Nanobody mutations at the interface with Acb1

The target was Acb1, a phage protein that counters bacterial CBASS immunity by degrading cyclic nucleotide signals. The site combined several strands and loops with the target's C-terminal tail.

Target sequence: MHKQQNNGTYAAVKFTAATLDMLQDMQRELQLFEPVPRDKLHSTICFSRVNIPYAAINESRFIGTTGELEIFEHNGKRALVLLLESDYLKERHKYSRILGATYDFDEYRPHITLAYDIGARAKPGYHTRGLPVEISHEYSEDLDLNWKP

Starting nanobody: QVQLVESGGGSVQAGGSLRLSCVASGDTSLLQIYGWFRQAPGKEREGVAALIDSEMATYYADSVKGRFTVSLDNAKNTVYLQMNSLKPEDTALYYCAAQHADPPRSISISSFDYWGQGTQVTVSA

Predicted complex (target, then binder):
Amino acid sequence: MHKQQNNGTYAAVKFTAATLDMLQDMQRELQLFEPVPRDKLHSTICFSRVNIPYAAINESRFIGTTGELEIFEHNGKRALVLLLESDYLKERHKYSRILGATYDFDEYRPHITLAYDIGARAKPGYHTRGLPVEISHEYSEDLDLNWKP
Amino acid sequence: QVQLVESGGGSVQAGGSLRLSCVASGDTSLLQIYGWFRQAPGKEREGVAALIDSEMATYYADSVKGRFTVSLDNAKNTVYLQMNSLKPEDTALYYCAAQHADPPRSISISSFDYWGQGTQVTVSA
């Protein structure tokens, strides 16, 4: 018996330098305390508890535009996220679901986390809608859900 | 750097309950994955529970499912392990662990960067 019986699938997009520059400008304008670092900015397509044969598309492309800021609250942490208006991400998420991916939430809301926790701060009123979003590629990796390698 | 300090261990009779606490300090803002591991004398350290905060996902070893609950209070930088219906085989040194994994990729023991010194749990028949 082998120990690899508990793998899931992770898939996400990374952004072009131009989009990362725009996101960091936004983080700066919002005066975020401890913003998500440039090399960690991403948007998740799939976080599945079961392994699926996800085929990542390794192409640069525009995927839509920025939407509203929102707060995703969990376990006392108030993450500041940038919602994305992206049919591409919604269709790629749906693709993963057709392959059998699980998803722990009722609705897939494409987004970029800008800060993991803004504490008690009110949601900023900064206008964020309508900026173009360009990805450099998708990627996919196994989630290692085994206690030992 | 991150420091993790466990507390709440002790001795209890079988069937009893304990709640372990792990307070994180230092550069904690990017911690995303927390784990509880345990080691009985003469045995390898084994996974007990893990929490991926960004995905609101929890994982449990089969031997503790339904009895143990991992939770997090980010306001206190504290992760908890509620242990109910304790058995003598739960006797071990319990370790808190954490990692900066974004996006999250692994709950494997080798993926955790930071470890506490452990708190002893002893369950008598």
């Amino acid at each position: 018996m082998h120990k690899q019986q508990n793998n899931g699938t992770y898939a996400a997009v990374k952004f072009t330098a131009a989009t990362l520059d725009m996101l960091q400008d936004m983080q700066r304008e919002l005066q975020l305390f401890e913003p998500v670092p440039r090399d960690k900015l991403h948007s998740t397509i799939c976080f599945s508890r079961v392994n699926i044969p996800y085929a990542a598309i390794n192409e640069s492309r525009f995927i839509g535009t920025t939407g509203e800021l929102e707060i995703f609250e969990h376990n006392g942490k108030r993450a500041l996220v940038l919602l994305l208006e992206s049919d591409y991400l919604k269709e790629r998420h749906k693709y993963s679901r057709i392959l059998g991916a699980t998803y722990d939430f009722d609705e897939y809301r494409p987004h970029i986390t800008l800060a993991y926790d803004i504490g008690a701060r009110a949601k900023p009123g900064y206008h964020t809608r309508g900026l173009p979003v360009e990805i450099s590629h998708e990627y996919s990796e196994d989630l290692d859900l085994n206690w030992k390698p | 750097q991150v420091q993790l300090v466990e507390s709440g261990g002790g001795s209890v009779q079988a069937g009893g309950s304990l709640r372990l606490s792990c307070v994180a300090s230092g550069d904690t803002s990017l911690l995303q994955i927390y784990g509880w591991f345990r080691q009985a004398p003469g045995k390898e350290r084994e996974g007990v529970a893990a929490l991926i905060d960004s995905e609101m996902a929890t994982y449990y070893a089969d031997s503790v499912k339904g009895r143990f609950t991992v939770s997090l209070d980010n306001a206190k930088n504290t992760v908890y392990l509620q242990m109910n219906s304790l058995k003598p085989e739960d006797t071990a040194l319990y370790y808190c662990a954490a990692q900066h994994a974004d996006p999250p990729r692994s709950i494997s023991i080798s993926s955790f960067d930071y470890w506490g010194q452990g708190t002893q749990v002893t369950v008598s028949a």

All structures and binding effects described here were computed, and none was measured. Numbering is sequential along each chain and follows no antibody scheme.

In the starting model, binder CDR3 residues Arg105 to Ile109 ran alongside target Asp144 to Trp147, pairing through backbone hydrogen bonds. Binder Phe37 and Ala50 also rested against that tryptophan, while other CDR2 residues met target Phe47 and the His74 to Lys77 turn. Each variant was built on and compared with the baseline, meaning the best design so far.

1. The first variant had tryptophan in place of Asp53, a CDR2 residue that hydrogen-bonded to target His74 and Asn75 and formed a salt bridge with Lys77. It was predicted to bind about as well as the start, which remained the baseline. The indole lay against target His74, Lys77 and Ala79 and bonded to the His74 backbone, so new packing probably offset the lost polar contacts.

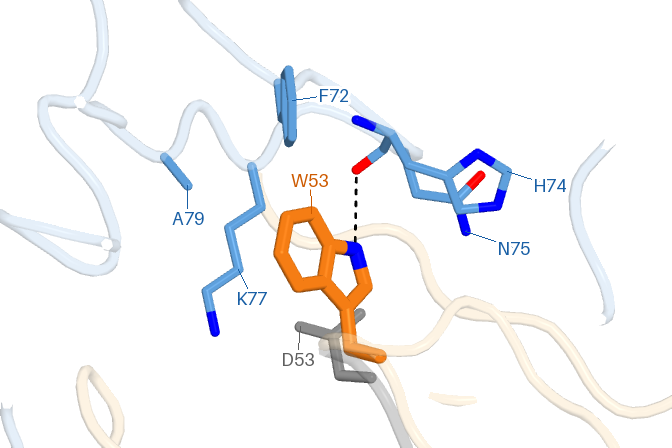
Tryptophan (orange) in place of Asp53 (gray), with target residues including His74, Asn75 and Lys77 in blue. Here and below, any dashes link polar atoms that lie close in one sampled model; only those that persist from model to model count as bonds in the text.

2. Arginine went in place of Ile107, which paired with the backbone of target Asp144 and nestled against Leu145 and Trp147. This variant was predicted to bind far worse and was dropped. It could not be placed reliably on the target, leaving no contacts to interpret. A long, charged side chain presumably fitted badly where a compact, nonpolar one had been.

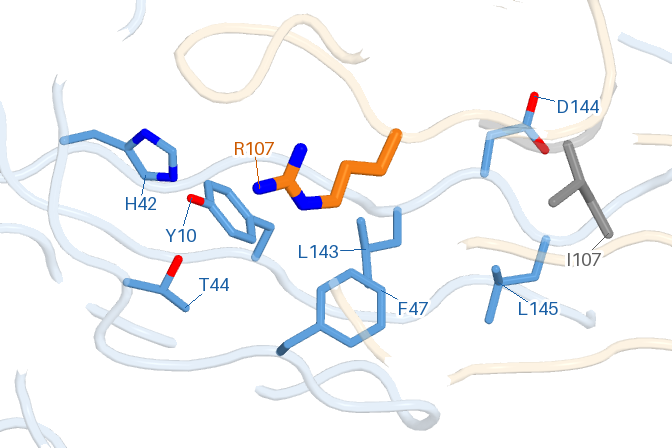
Arginine in place of Ile107, overlaid on the baseline pose near target Tyr10, Phe47, Leu143 and Leu145.

3. This variant combined threonine in place of Ser54 with arginine in place of Thr58. The originals only grazed target His74 and Arg49, respectively. The pair was predicted to bind worse and was not kept. Both new residues stayed marginal, and binder Glu44 lost its salt bridge to target Lys148. The local contacts offered no clear explanation.

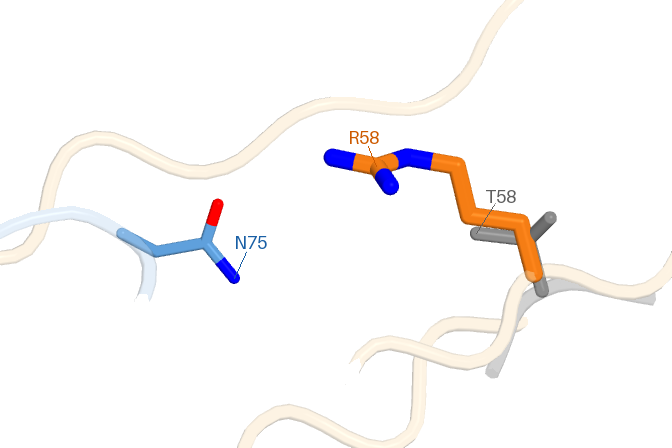
Arginine in place of Thr58, beside target Asn75.

4. Tryptophan in place of Asp53 returned, now with glutamate in place of Ser54. The aspartate had held the target's His74 to Lys77 turn, which the serine hardly reached. Together the mutations were predicted to bind better, and both entered the baseline. Trp53 leaned on target Lys77, and both new residues met target Tyr116. Since the tryptophan alone had made no difference, the glutamate probably supplied the gain, by itself or through the pairing.

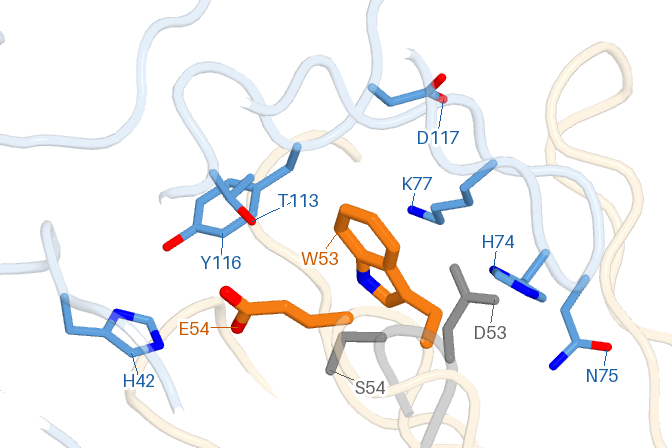
Tryptophan and glutamate in place of Asp53 and Ser54, near target His42, Lys77 and Tyr116.

5. Next came phenylalanine in place of Ile52, which sat against target Phe47. Predicted to bind better, this variant became the baseline. The ring kept Phe47 and also reached target Leu145, likely filling the space between two hydrophobic side chains. Binder Tyr59 meanwhile left target Arg49, gaining contact with Trp147 and a hydrogen bond to Asn6.

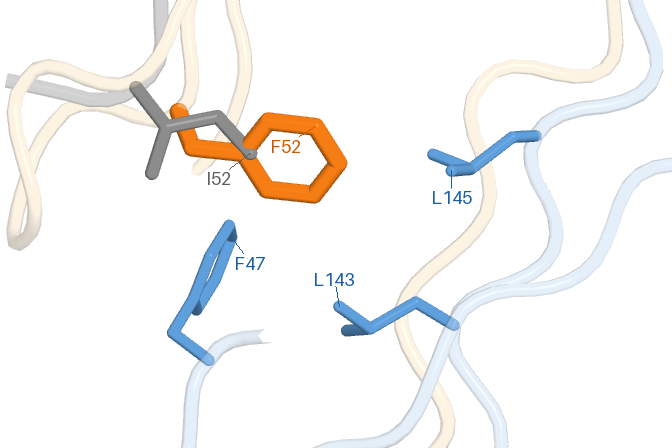
Phenylalanine in place of Ile52, among target Phe47, Leu143 and Leu145.

6. Leucine in place of Trp53 was paired with asparagine in place of Ser106. The tryptophan had engaged target Lys77 and Tyr116, and the serine had hydrogen-bonded to target Asp144. The result was predicted to bind far worse and was discarded. The nanobody shifted, with Leu53 only brushing Lys77, Asn106 finding no stable partner, and binder Phe37 and Ala50 leaving target Trp147. Weakening both loops at once may have unseated it.

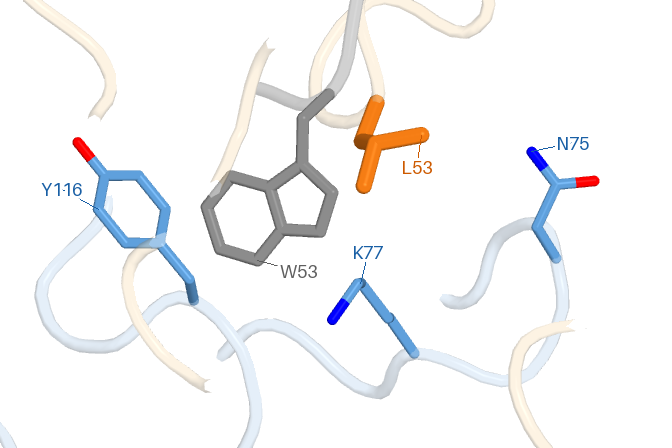
Leucine in place of Trp53, with target Asn75, Lys77 and Tyr116.

7. Asparagine went in place of Met56, which lay against target His74 and Lys77, and histidine in place of Pro104, which skimmed target Glu141 and Asp142. The baseline stood, as this variant was predicted to bind far worse. In a shifted pose, Asn56 met target His74 and Phe105, and His104 engaged target Tyr139 and Glu141. Binder Arg105 and Ser106 lost their hydrogen bonds to target Asp144, a cost the new contacts apparently could not repay.

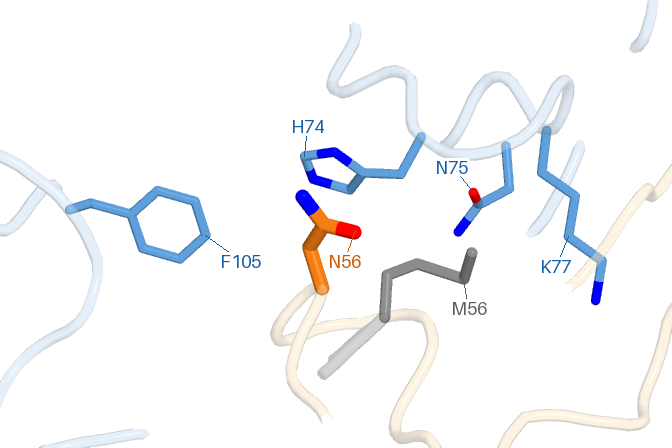
Asparagine in place of Met56, near target His74, Lys77 and Phe105.

8. This variant carried glycine in place of Met56 and tyrosine in place of Arg105. The methionine touched target His74 and Lys77, while the arginine touched target Leu143 and paired with the Asp144 backbone. Predicted binding was essentially unchanged, and neither mutation was kept. Tyr105 preserved the arginine's contacts and added target Tyr10 and Phe47, whereas Gly56 made little contact. An aromatic gain may have balanced the methionine's loss.

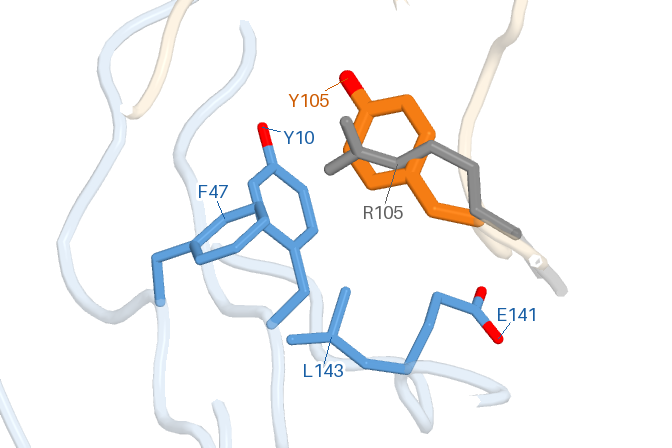
Tyrosine in place of Arg105, with target Tyr10, Phe47 and Leu143.

9. Three mutations came together: isoleucine in place of Ala57, lysine in place of Pro103 and glutamate in place of Ile109. The old residues contacted target Phe47, Glu141 and the Trp147 backbone, respectively. The combination was predicted to bind better and became the baseline. Ile57 spanned target Phe47 and Phe105, Lys103 had no lasting contact, and Glu109 kept the backbone bond. Added hydrophobic packing at position 57 was a plausible cause, though no variant isolated it.

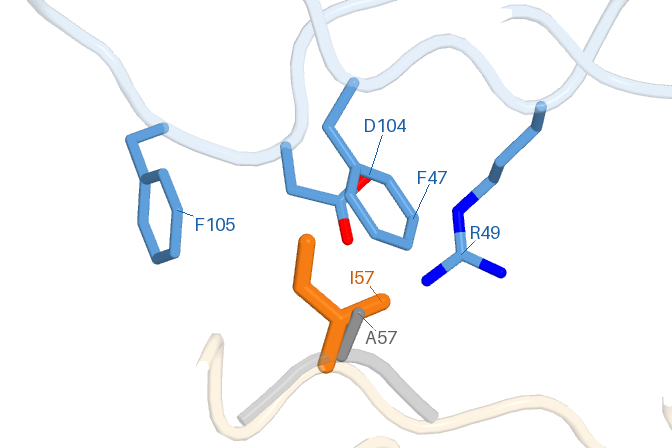
Isoleucine in place of Ala57, near target Phe47, Arg49 and Phe105.

10. Serine went back in place of Glu54, which by now hydrogen-bonded to target His42, rested on Tyr116 and bonded through its backbone to Lys77. The reversion was predicted to bind far worse, so glutamate stayed. Only the backbone bond survived. This single mutation pointed to the glutamate side chain as important, probably because it reached His42 and Tyr116 where serine was too short.

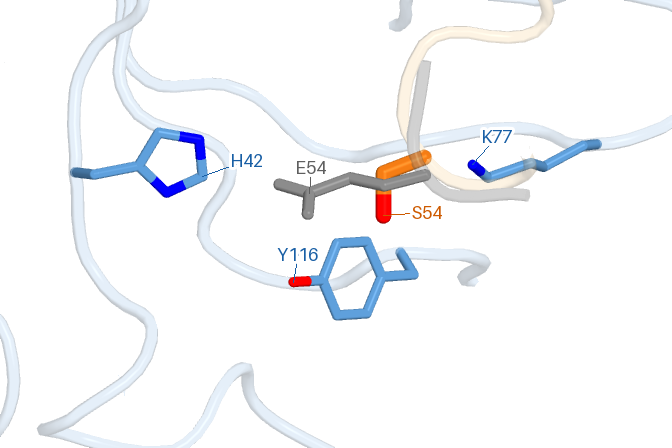
Serine in place of Glu54, with target His42, Lys77 and Tyr116.

11. Tyrosine in place of Thr58 accompanied valine in place of Glu109. Both old residues bonded through their backbones, to target Arg49 and Trp147 respectively. The variant was predicted to bind much like the baseline and was not adopted. Both bonds persisted, and Tyr58 added one to target Asn75. Contacts made by the main chain likely left some freedom in the side chains.

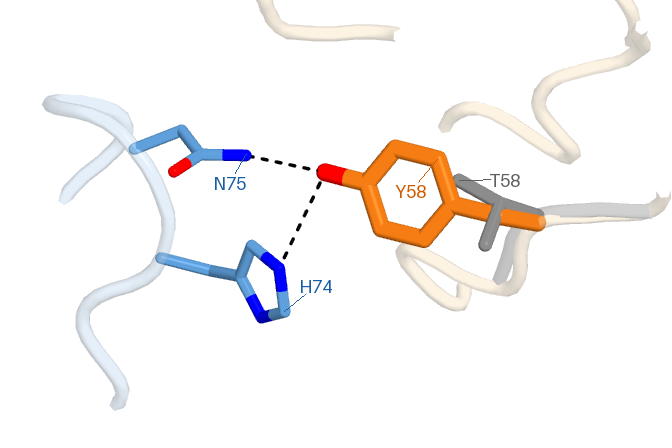
Tyrosine in place of Thr58, beside target His74 and Asn75.

12. CDR3 received phenylalanine in place of Ser106, leucine in place of Ile107 and alanine in place of Ser108, a stretch that gripped target Asp144 to Trp147. This design was predicted to bind far worse and was set aside. The backbone pairing held and Ala108 reached target Pro149, but Phe106 lacked the hydrogen bond to Asp144 and Leu107 no longer touched Asn146. Losing the Ser106 hydroxyl or isoleucine's strand-favoring branched shape could each have contributed.

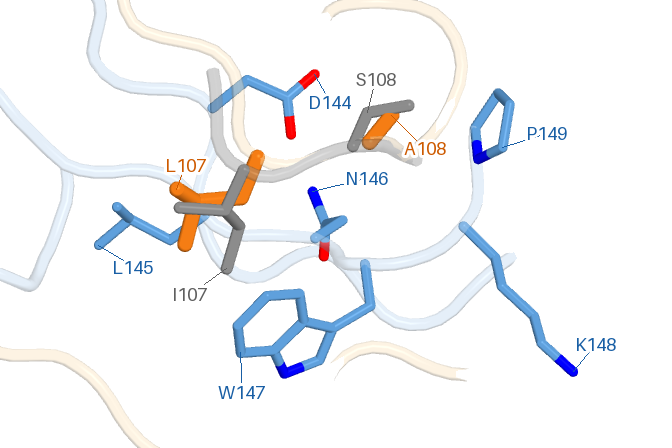
Leucine and alanine in place of Ile107 and Ser108, along target Asp144 to Pro149.

13. Glycine in place of Met56 was tried with lysine in place of Phe112. The methionine lay across target His74, Asn75 and Lys77, while the phenylalanine had no consistent target contact. Predicted to bind worse, the variant was dropped. Gly56 made just a backbone bond to His74, and Lys112 found no partner. Binder Phe52 lost target Leu145, and Glu54 lost its bond to target His42. CDR2 may have loosened without the earlier Tyr105 to compensate, although an indirect effect of Lys112 was also possible.

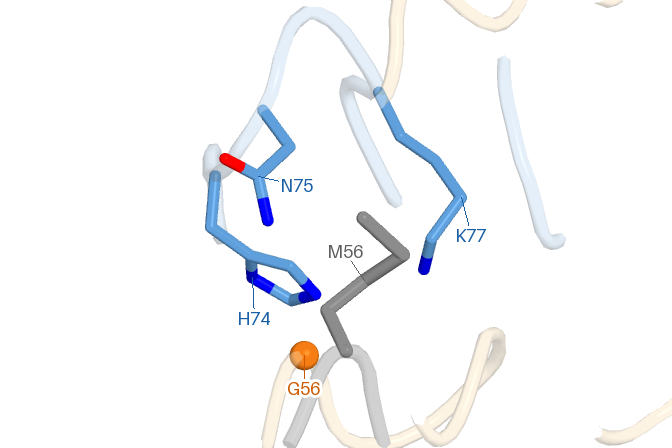
Glycine in place of Met56, with target His74, Asn75 and Lys77.

14. Lysine went in place of Glu55, which touched target Phe47, and tyrosine in place of Met56, which covered the target's His74 to Lys77 turn. The pair was predicted to bind worse, leaving the baseline unchanged. Lys55 traded Phe47 for a hydrogen bond to target His111. Tyr56 bonded to target Asn75 but gave up Lys77, and binder Trp53 lost its backbone bond there. The new polar contacts seemed a poor exchange.

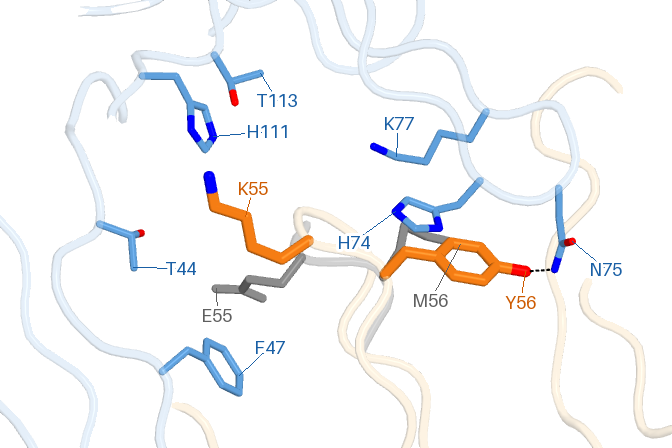
Lysine and tyrosine in place of Glu55 and Met56, near target Phe47, Asn75, Lys77 and His111.

15. This variant had leucine in place of Ala50, tyrosine in place of Ile107 and phenylalanine in place of Glu109, all positions that contacted target Trp147. It was predicted to bind far worse and went no further. Leu50 still touched the tryptophan, but Tyr107, Phe109 and binder Phe37 did not, and binder Arg105 lost target Leu143 and Asp144. The combined bulk probably crowded the tail out of position.

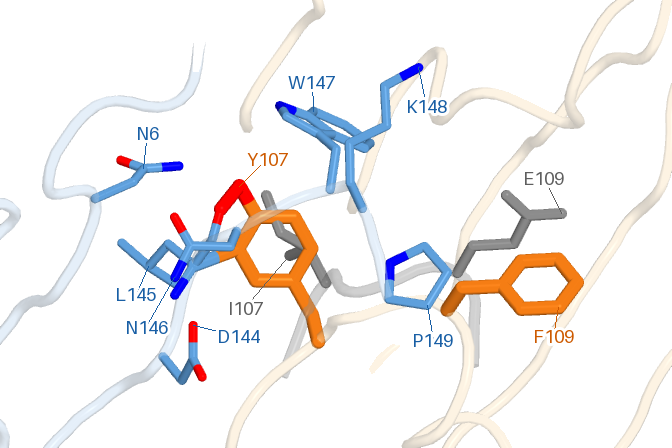
Tyrosine and phenylalanine in place of Ile107 and Glu109, along target Asp144 to Pro149.

16. Valine in place of Thr58, asparagine in place of Ser106 and threonine in place of Glu109 altered residues bonded to target Arg49, Asp144 and Trp147, respectively. The trio was predicted to bind worse and was not retained. Val58 and Asn106 kept their bonds, but Thr109 paired with target Lys148 instead. Binder Arg105 and Ser108 lost their backbone bonds to the tail, suggesting that the two chains had slipped out of alignment.

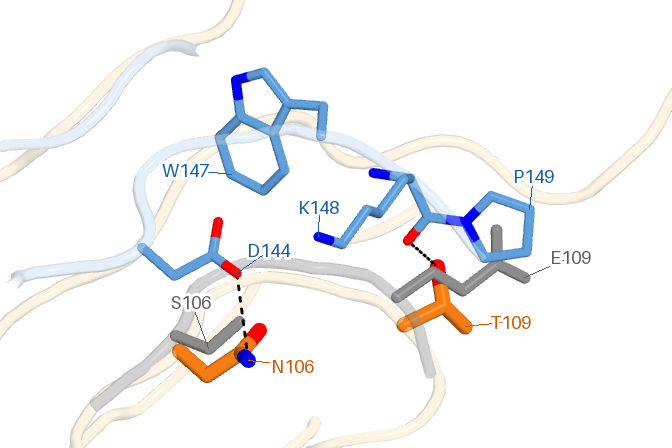
Asparagine and threonine in place of Ser106 and Glu109, with target Asp144, Trp147 and Lys148.

17. Tryptophan went in place of Thr58 and lysine in place of Glu109, whose backbones bonded to target Arg49 and Trp147. This variant was predicted to bind worse, and the baseline held. Trp58 kept its bond and leaned on target Asn75, while Lys109 lost steady contact. Repulsion from target Lys148 may have frayed the end of the pairing, but the two mutations were not tested separately.

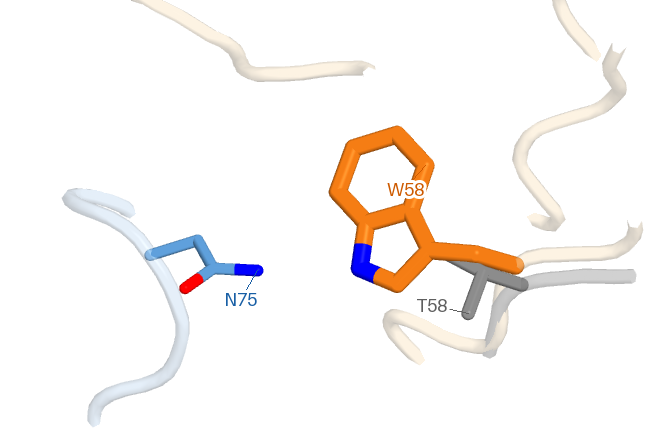
Tryptophan in place of Thr58, beside target Asn75.

The best design overall was variant 9, which was predicted to bind far better than the start and had a confidently modelled interface. Its accumulated mutations gave it Phe52, Trp53, Glu54, Ile57, Lys103 and Glu109.

Final nanobody: QVQLVESGGGSVQAGGSLRLSCVASGDTSLLQIYGWFRQAPGKEREGVAALFWEEMITYYADSVKGRFTVSLDNAKNTVYLQMNSLKPEDTALYYCAAQHADKPRSISESSFDYWGQGTQVTVSA

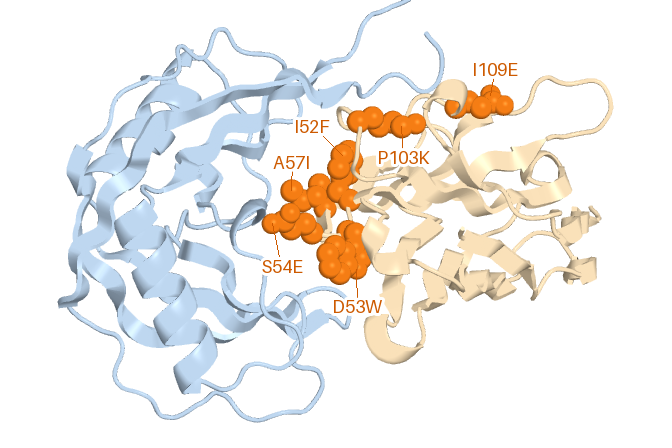
The final complex, with the target pale blue, the binder pale orange and side chains that differ from the start as orange spheres.

In CDR2, the predictions favored a long, hydrogen-bonding glutamate at position 54 to reach target His42 and Tyr116, and an aromatic ring at 52 to bridge target Phe47 and Leu145. Single mutations supported both. With less direct evidence, they favored tryptophan at 53 against target Lys77 and Tyr116, a flexible methionine at 56 over the neighboring turn, and a branched hydrophobic residue at 57 against target Phe47 and Phe105.

In CDR3, they favored intact backbone pairing with target Asp144 to Trp147, using a small hydroxyl side chain at 106, isoleucine at 107, and a residue at 109 that preserved the pairing, such as glutamate or valine. Binder Phe37 and a small Ala50 completed the seat for target Trp147. The predictions argued against arginine at 107 or serine in place of Glu54 and, from combined mutations, against lysine at 109, extra bulk around target Trp147, and new contacts gained at the expense of the pairing with the tail.